A binder at this site on NsrR, a bacterial nitrite-sensitive transcriptional repressor, faces a mixed surface. Positive and negative side chains lie among tyrosines, prolines and leucines where helix gives way to loop, so covering the greasy parts also means accommodating the charges. The structures here were computed, and every effect on binding is a calculation rather than a measurement.

The target: MYLTQHTDYGLRVLIYTAINDDALVNISTIAVTYGISKSHLMKVVTALVKGGFLHSVRGKGGGLRLAAPPDRINIGSVVRHLEPMQLVECMGENNECLITPSCRLTGILGGAMKSFFTYLDGFTLQDLLNKPTYDLLYEPRIPIAVQ

The starting antibody Fv: VH: DVQLQESGPSLVKPSQTLSLTCSVTGDFIRFEYWSWIRKFPGNRLEYMGYVSYSGSPYYNPSLKSRISITRDTSKNQYYLDLNSVTTEDTATYYCANNAGSYWGQGTLVTVSA VL: DIVLTQSPATLSVTPGNSVSLSCRASQSVDNHLHWYQQKSHESPRLLIKAASKRLSGIPSRFSGSGSGTDFTLSINSVETEDFGMYFCQQSYTDIDTFGGGTKLEIK

The predicted pose of the binder on its target:
């Protein structure tokens, strides 16, 4: 099991936007910074806006901003929003598995999934921010060389 | 625009504490990391350490027993204290953000009897 | 500690010629490698961040390349204002380190 590219890109968008919180952030700039296609990134941004993690401002001077402070954006919530998490057919609500009432596999995998999200629920976007990432991703508004 | 300016003494006697202030003006950045760097005679640069936006400091291990970096967010100021200085601490001292995009002009501090 | 080794220590060049400056890290720093120029009596000036990203206002004759442990700063058609010291810096860890510098001087 592994997280989709969609979730990885979603977390990267949130990190970039948190670090560059002194202005609205341009989607094209994020795409160039990470080497990601703009079309992929727009799908991710749309999902994050729908989930209440980003605000999008349209028009001239528009861009992206976090919808909440980084210490209030839960990583488990972001991953739940971006990932489809059905491990086996028997975990689906419309699936009529003949062994579902007595199936230990569904219980074991459900427990593992709960443990996965329990761990992630202990983290916020703030926990992903550190000095090396800031030094790499921060974009100054007026470069010192322009003087 | 963000501007940084170092202030403090230009001459310090051996065994004393070197105290410098970095004053930050312009737009405030919530997640900024602020550092002190010094340049010795002979063009060697040494990263001394930083203070995070939350007030947590990190120090170069070579200086850990002598250095303190603190901040006062109400004044938009960051401070360097270097204890028990010797002539080997003679250098130009810079404050800068950790991304390296904003630097002060630097202040030469001479340690001499 | 991550050691950055810059070579050559001094590079003499006639204006108009192109040069390359090397920076090698003792362990991988991914793309957390930055290039600075420092002229006499001036503060360091950030030229290139993240190995290859030229900052706004930096002339296009400057370019950076590399990743991991081997990095290059290239200056195409050196101009007289380019002479001075050049430093690489890693920010992969919480405590940065700088290279020893390359002095670019007129031949």
């Amino acid at each position: 099991m592994y997280l989709t590219q969609h979730t990885d890109y979603g977390l990267r968008v949130l990190i970039y936007t948190a670090i560059n919180d002194d202005a609205l952030v341009n989607i094209s700039t994020i795409a160039v910074t990470y080497g990601i296609s703009k079309s992929h990134l727009m799908k991710v941004v749309t999902a994050l806006v729908k989930g209440g993690f980003l605000h999008s401002v349209r028009g001239k001077g528009g861009g992206l901003r976090l919808a909440a402070p980084p210490d209030r954006i839960n990583i488990g919530s972001v991953v739940r929003h971006l990932e489809p998490m059905q491990l086996v057919e028997c975990m689906g609500e419309n699936n009529e598995c003949l062994i579902t009432p007595s199936c230990r596999l569904t219980g074991i995998l459900g427990g593992a999934m709960k443990s996965f999200f329990t761990y992630l629920d202990g983290f916020t976007l703030q926990d992903l921010l550190n000095k090396p990432t800031y030094d790499l991703l921060y974009e100054p508004r007026i470069p010192i060389a322009v003087q | 625009d963000v501007q940084l300016q170092e202030s403090g003494p230009s001459l310090v006697k051996p065994s004393q504490t070197l105290s410098l202030t970095c004053s930050v003006t312009g737009d405030f950045i919530r997640f900024e990391y602020w550092s002190w760097i010094r340049k010795f005679p002979g063009n060697r640069l040494e990263y001394m350490g930083y203070v995070s936006y939350s007030g947590s400091p990190y120090y170069n291990p070579s200086l850990k027993s002598r250095i303190s970096i603190t901040r006062d967010t109400s004044k938009n100021q960051y401070y360097l204290d270097l204890n028990s200085v010797t002539t080997e601490d003679t250098a130009t001292y810079y404050c800068a953000n950790n991304a390296g995009s904003y630097w002060g002009q630097g202040t030469l501090v001479t340690v001499s009897a | 500690d991550i050691v950055l080794t810059q070579s050559p220590a001094t590079l003499s060049v006639t204006p108009g010629n192109s040069v390359s400056l090397s920076c090698r890290a003792s362990q991988s720093v991914d793309n957390h490698l930055h290039w600075y120029q420092q002229k006499s009596h001036e503060s360091p000036r950030l030229l290139i961040k993240a190995a290859s990203k030229r900052l706004s206002g930096i002339p296009s004759r400057f370019s950076g390349s590399g990743s991991g442990t081997d990095f290059t700063l290239s200056i195409n058609s050196v101009e007289t204002e380019d002479f001075g010291m050049y430093f690489c810096q890693q920010s992969y860890t919480d405590i940065d380190t700088f290279g020893g510098g390359t002095k670019l001087e007129i031949k």

Numbering is sequential along each chain. Binder residues are marked VH or VL, and the others belong to the target. Each mutant was compared with its parent, the best design up to that point.

## VH F31Y

With VH F31Y applied, predicted binding was reduced. The CDR-H1 phenylalanine had rested against D21, P70 and L129, and the mutant could not be placed reliably. The added hydroxyl may have been hard to accommodate there.

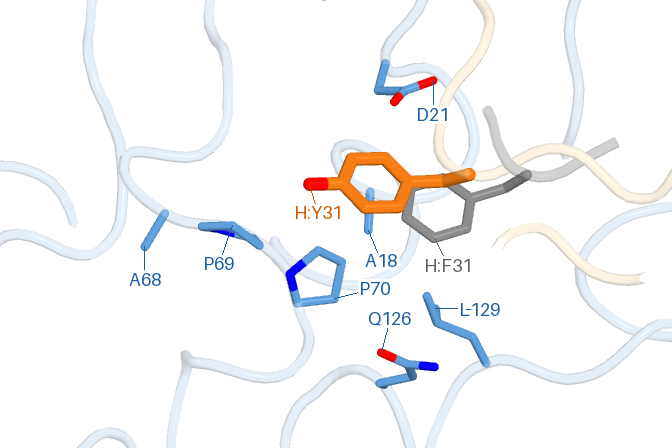
VH F31Y near D21, P70 and L129, with the old side chain gray, the new one orange and target residues blue. These views use one predicted model apiece and draw its polar contacts as dashes; some don't hold up in repeat predictions, and the text doesn't count them.

## VH F31Q and VL D96S

Introducing VH F31Q and VL D96S brought a large improvement in predicted binding, and this mutant became the parent. The glutamine gave up the phenylalanine's contacts and only grazed Y134. In CDR-L3, VL D96 had formed a salt bridge with K131 but also sat near the negative D135, whereas serine merely brushed K131. Relieving that repulsion may have helped, though neither substitution was tested alone.

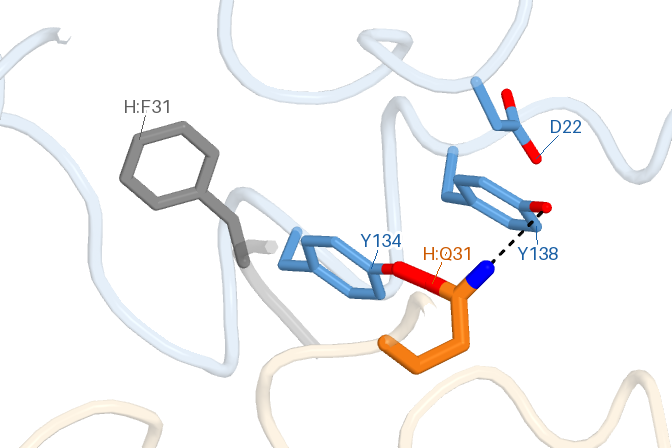
VH F31Q with D22, Y134 and Y138.

## VH Y33I and VH Y50V

VH Y33I with VH Y50V probably impaired binding severely. VH Y33 had lain against N130, K131 and Y134, and VH Y50, in CDR-H2, against K131. The mutant had no dependable binding position, perhaps because small branched side chains could not replace the rings around the lysine.

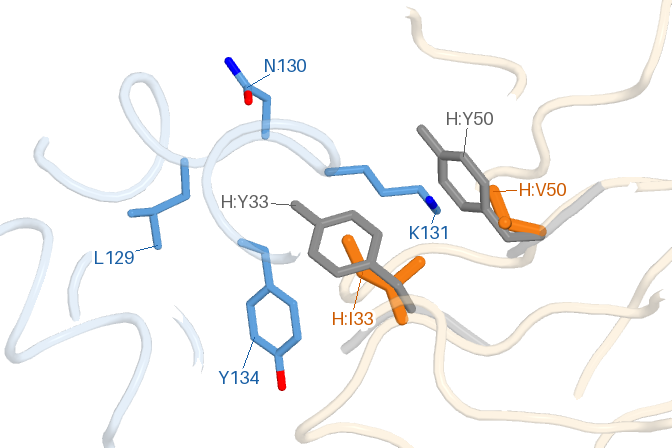
VH Y33I and VH Y50V with N130, K131 and Y134.

## VH S101N and VL L55Y

With VH S101N and VL L55Y, predicted affinity fell. Both positions, in CDR-H3 and CDR-L2, touched P140 before and after. Elsewhere, VL K49 lost its hydrogen bond to the L136 backbone and VH A99 lost contact with Y134, so the larger pair may have disturbed the surrounding fit.

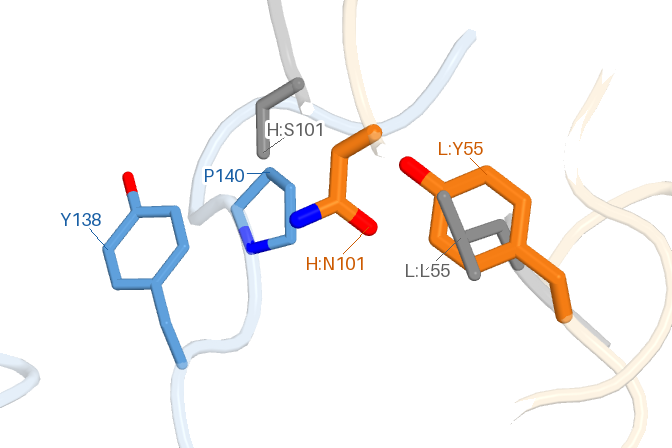
VH S101N and VL L55Y with Y138 and P140.

## VH Y33K and VL N31T

The model said VH Y33K with VL N31T greatly weakened the interface, and it offered no trustworthy arrangement. VL N31, in CDR-L1, had only skimmed L136. The likelier cause was VH Y33K, which removed a ring and could have put positive charge beside K131.

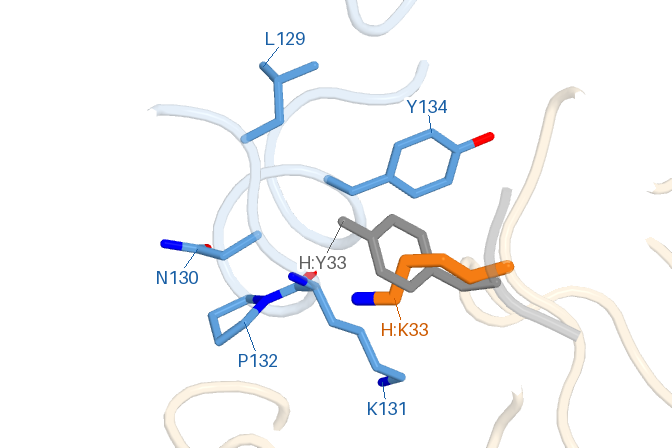
VH Y33K with N130, K131 and Y134.

## VL K49I and VL D94I

With VL K49I and VL D94I applied, predicted binding was sharply reduced and the placement became uncertain. The framework lysine had hydrogen-bonded to the backbone of D135, L136 and Y138, which an isoleucine side chain cannot do. VL D94, in CDR-L3, had only faint contact with K131 and P132, making the lysine the more plausible loss.

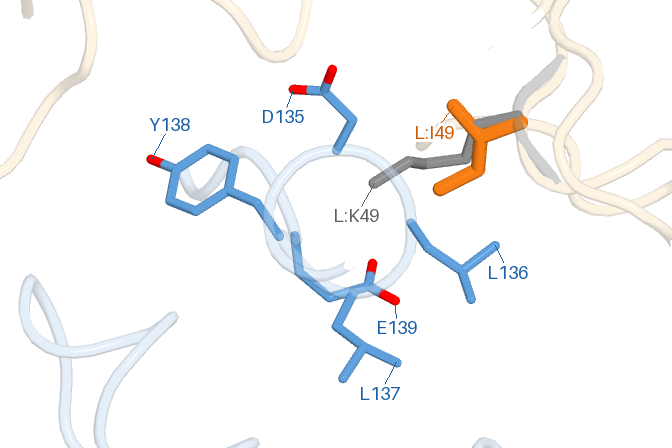
VL K49I with D135, L136 and Y138.

## VH E32P

Introducing VH E32P gave an improvement in predicted binding, and it was carried forward. The glutamate had hardly reached Y134, but proline settled against it, and the neighboring VH Y33 gained a hydrogen bond to the K131 backbone. Proline may have both supplied nonpolar surface and steadied CDR-H1.

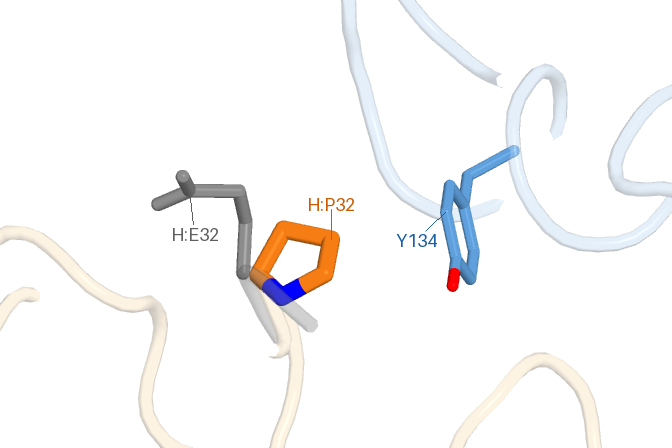
VH E32P beside Y134.

## VH N98V

VH N98V probably impaired binding heavily. This CDR-H3 asparagine had touched and hydrogen-bonded to Y138, while valine lay against K131, Y134 and D135. A branched, nonpolar side chain may have been a poor neighbor for those charges. VL K49 also lost its bond to the D135 backbone.

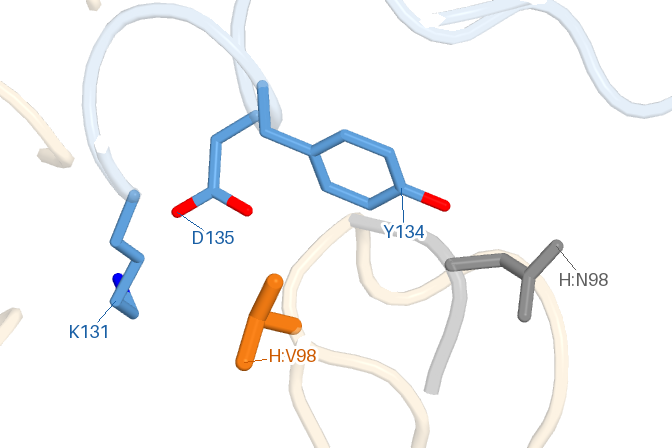
VH N98V with K131, Y134 and D135.

## VL A50F and VL Y92M

With VL A50F and VL Y92M, predicted affinity fell steeply, and no credible complex emerged. The CDR-L2 alanine had lightly touched L136, and the CDR-L3 tyrosine P132. Phenylalanine may have been too bulky, but such slight contacts do not settle the cause.

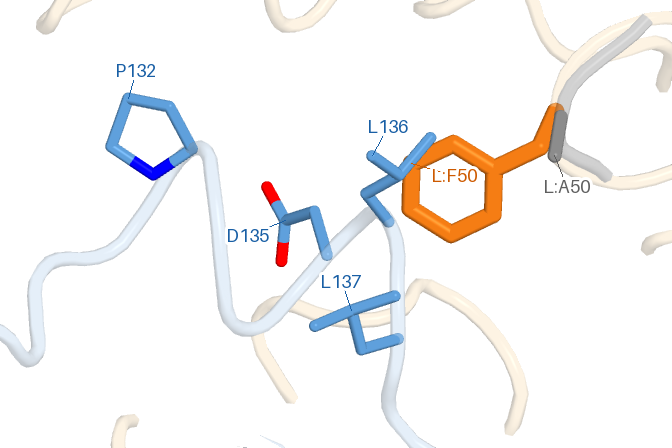
VL A50F with P132, D135 and L136.

## VH N98T and VL D94A

The model said VH N98T with VL D94A weakened the interface substantially. The binder shifted, and threonine traded the Y138 contacts for contact with K131 and a hydrogen bond to D135. VL A94 left P132 and bonded to K131 through its own backbone. Threonine branches close to the backbone, as valine does, so shape may have mattered, although the VL substitution could have contributed.

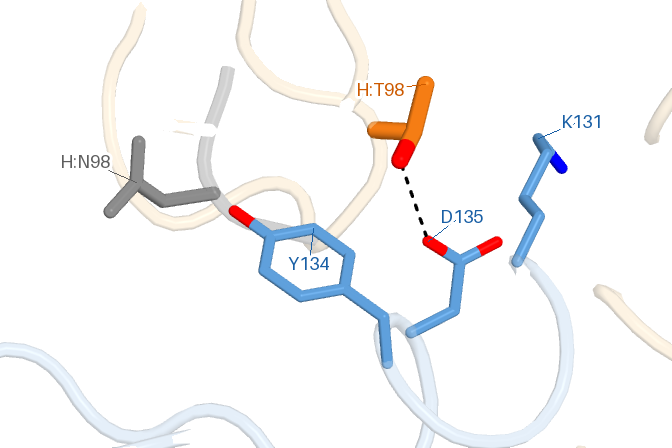
VH N98T with K131, Y134 and D135.

## VH N98S and VH S101T

With VH N98S and VH S101T applied, predicted binding was roughly maintained, and the parent was kept. The binder shifted, with serine touching K131 and hydrogen-bonding to D135, while VH T101 stayed on P140. New hydrogen bonds from VH Q31 to Y134 and Y138 may have offset the asparagine's lost bond.

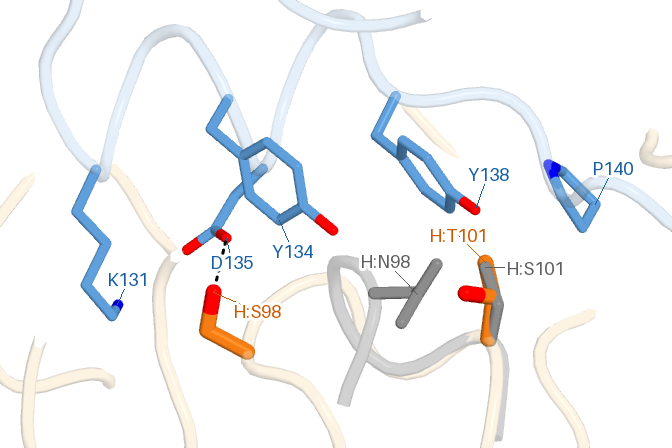
VH N98S and VH S101T with K131, D135, Y138 and P140.

## VH F28R and VH S101M

Introducing VH F28R and VH S101M produced no real shift in predicted binding. In CDR-H1, the arginine lost the phenylalanine's contact with D22 and found no lasting partner. Methionine kept P140 and also reached Y138. Either both changes were minor or they canceled out.

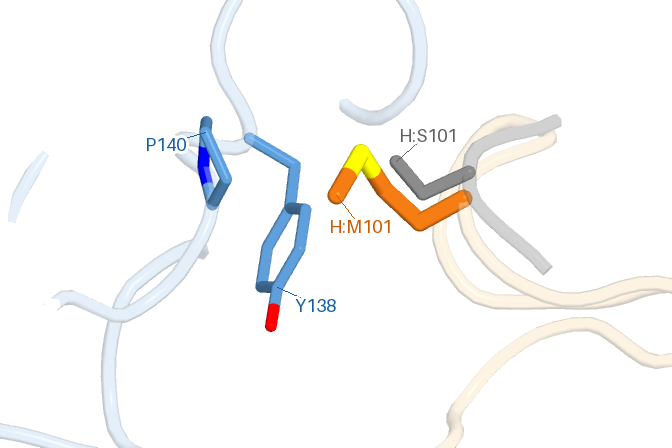
VH S101M with Y138 and P140.

## VH S101T and VH Y102F

VH S101T with VH Y102F probably made little difference to binding. Threonine preserved the P140 contact, and phenylalanine lost only the tyrosine's glancing touch on I142. The tyrosine hydroxyl apparently contributed little in this parent.

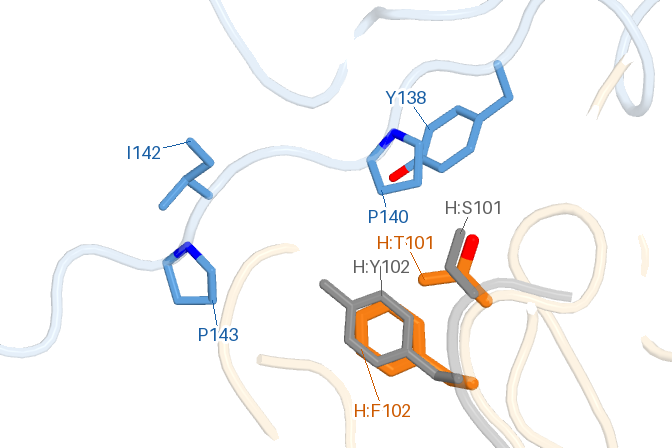
VH S101T and VH Y102F with P140 and I142.

## VH N98S

With VH N98S alone, predicted affinity stayed about where it was. The binder shifted again, and serine exchanged Y138 for K131 and D135. Threonine had made those same contacts in a much poorer mutant, so the contacts alone explain little. The series fits a preference for an unbranched polar side chain.

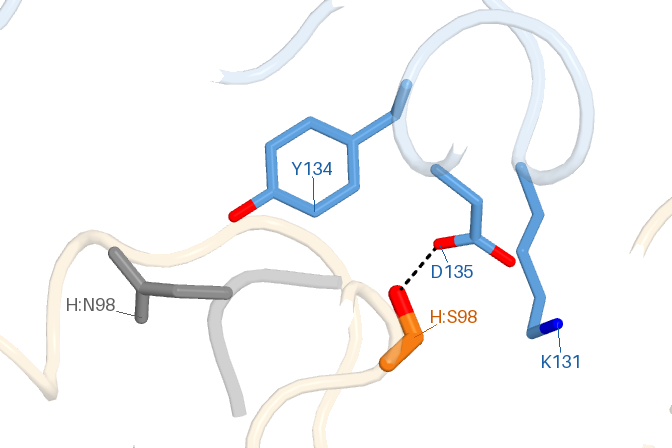
VH N98S with K131, Y134 and D135.

## VH I29L and VL T93W

The model said VH I29L with VL T93W strengthened the interface, and this mutant became the parent. Neither CDR-H1 side chain held a contact with the target, and the CDR-L3 tryptophan only grazed P132, as threonine had. The benefit may have come from a shift of the binder: VH Q31 and VH N97 gained hydrogen bonds to Y134, and VH Y102 replaced VH N98 in bonding to Y138. Which substitution drove this is unresolved.

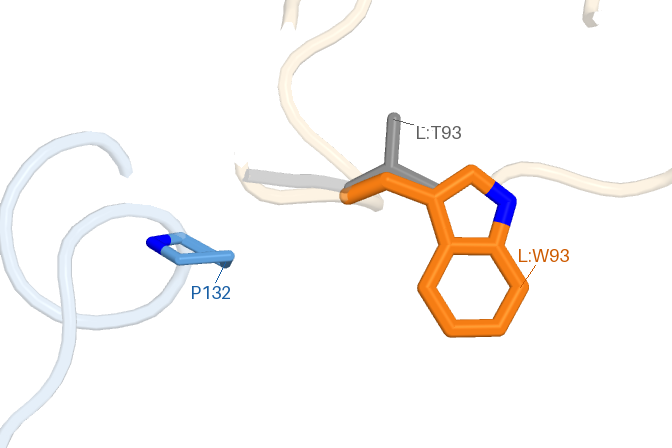
VL T93W beside P132.

## VH Y33S

With VH Y33S applied, predicted binding was greatly reduced, and the model could not settle on a placement. Serine kept a hydroxyl but lacked the ring that had spanned N130, K131 and Y134. As a lone substitution, it gave the clearest evidence that this ring mattered.

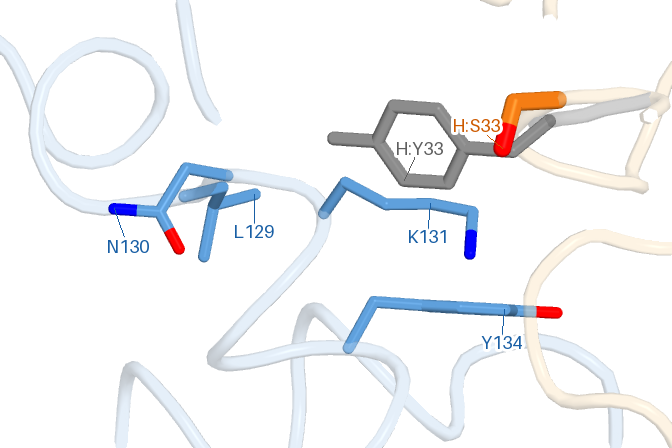
VH Y33S with N130, K131 and Y134.

## What this target wants

The best design carried VH I29L, F31Q and E32P with VL T93W and D96S. It had a confidently modeled interface and was predicted to bind far better than the start.

Its sequence: VH: DVQLQESGPSLVKPSQTLSLTCSVTGDFLRQPYWSWIRKFPGNRLEYMGYVSYSGSPYYNPSLKSRISITRDTSKNQYYLDLNSVTTEDTATYYCANNAGSYWGQGTLVTVSA VL: DIVLTQSPATLSVTPGNSVSLSCRASQSVDNHLHWYQQKSHESPRLLIKAASKRLSGIPSRFSGSGSGTDFTLSINSVETEDFGMYFCQQSYWDISTFGGGTKLEIK

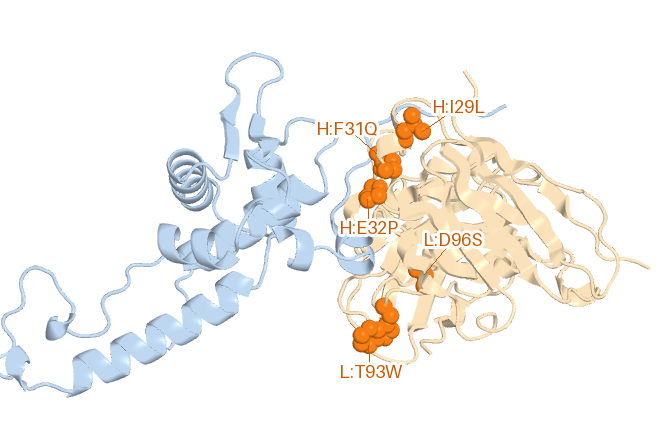
The final complex, with the target pale blue, the binder pale orange and side chains that differ from the start as orange spheres.

The predictions favor an interface built around K131, Y134 and Y138. Keep the tyrosine at VH 33, since every mutant that replaced it fared far worse. VH Y50 against K131 and VL K49 bonding to the target backbone also look worth keeping, though each was changed only in a pair.

Y134 suited proline at VH 32, with hydrogen bonds from VH Q31 and VH N97. At VH 98, asparagine or serine was preferred. VH 101 accepted threonine or methionine beside P140. VH Y102 seemed to matter little in an earlier parent, but in the final model it engaged Y138 and the loop through I142.

The predictions argue against tyrosine at VH 31 and branching at VH 98. More tentatively, they discourage negative charge at VL 96 near D135, bulk at VL 50 against L136, and enlarging VH 101 and VL 55 together.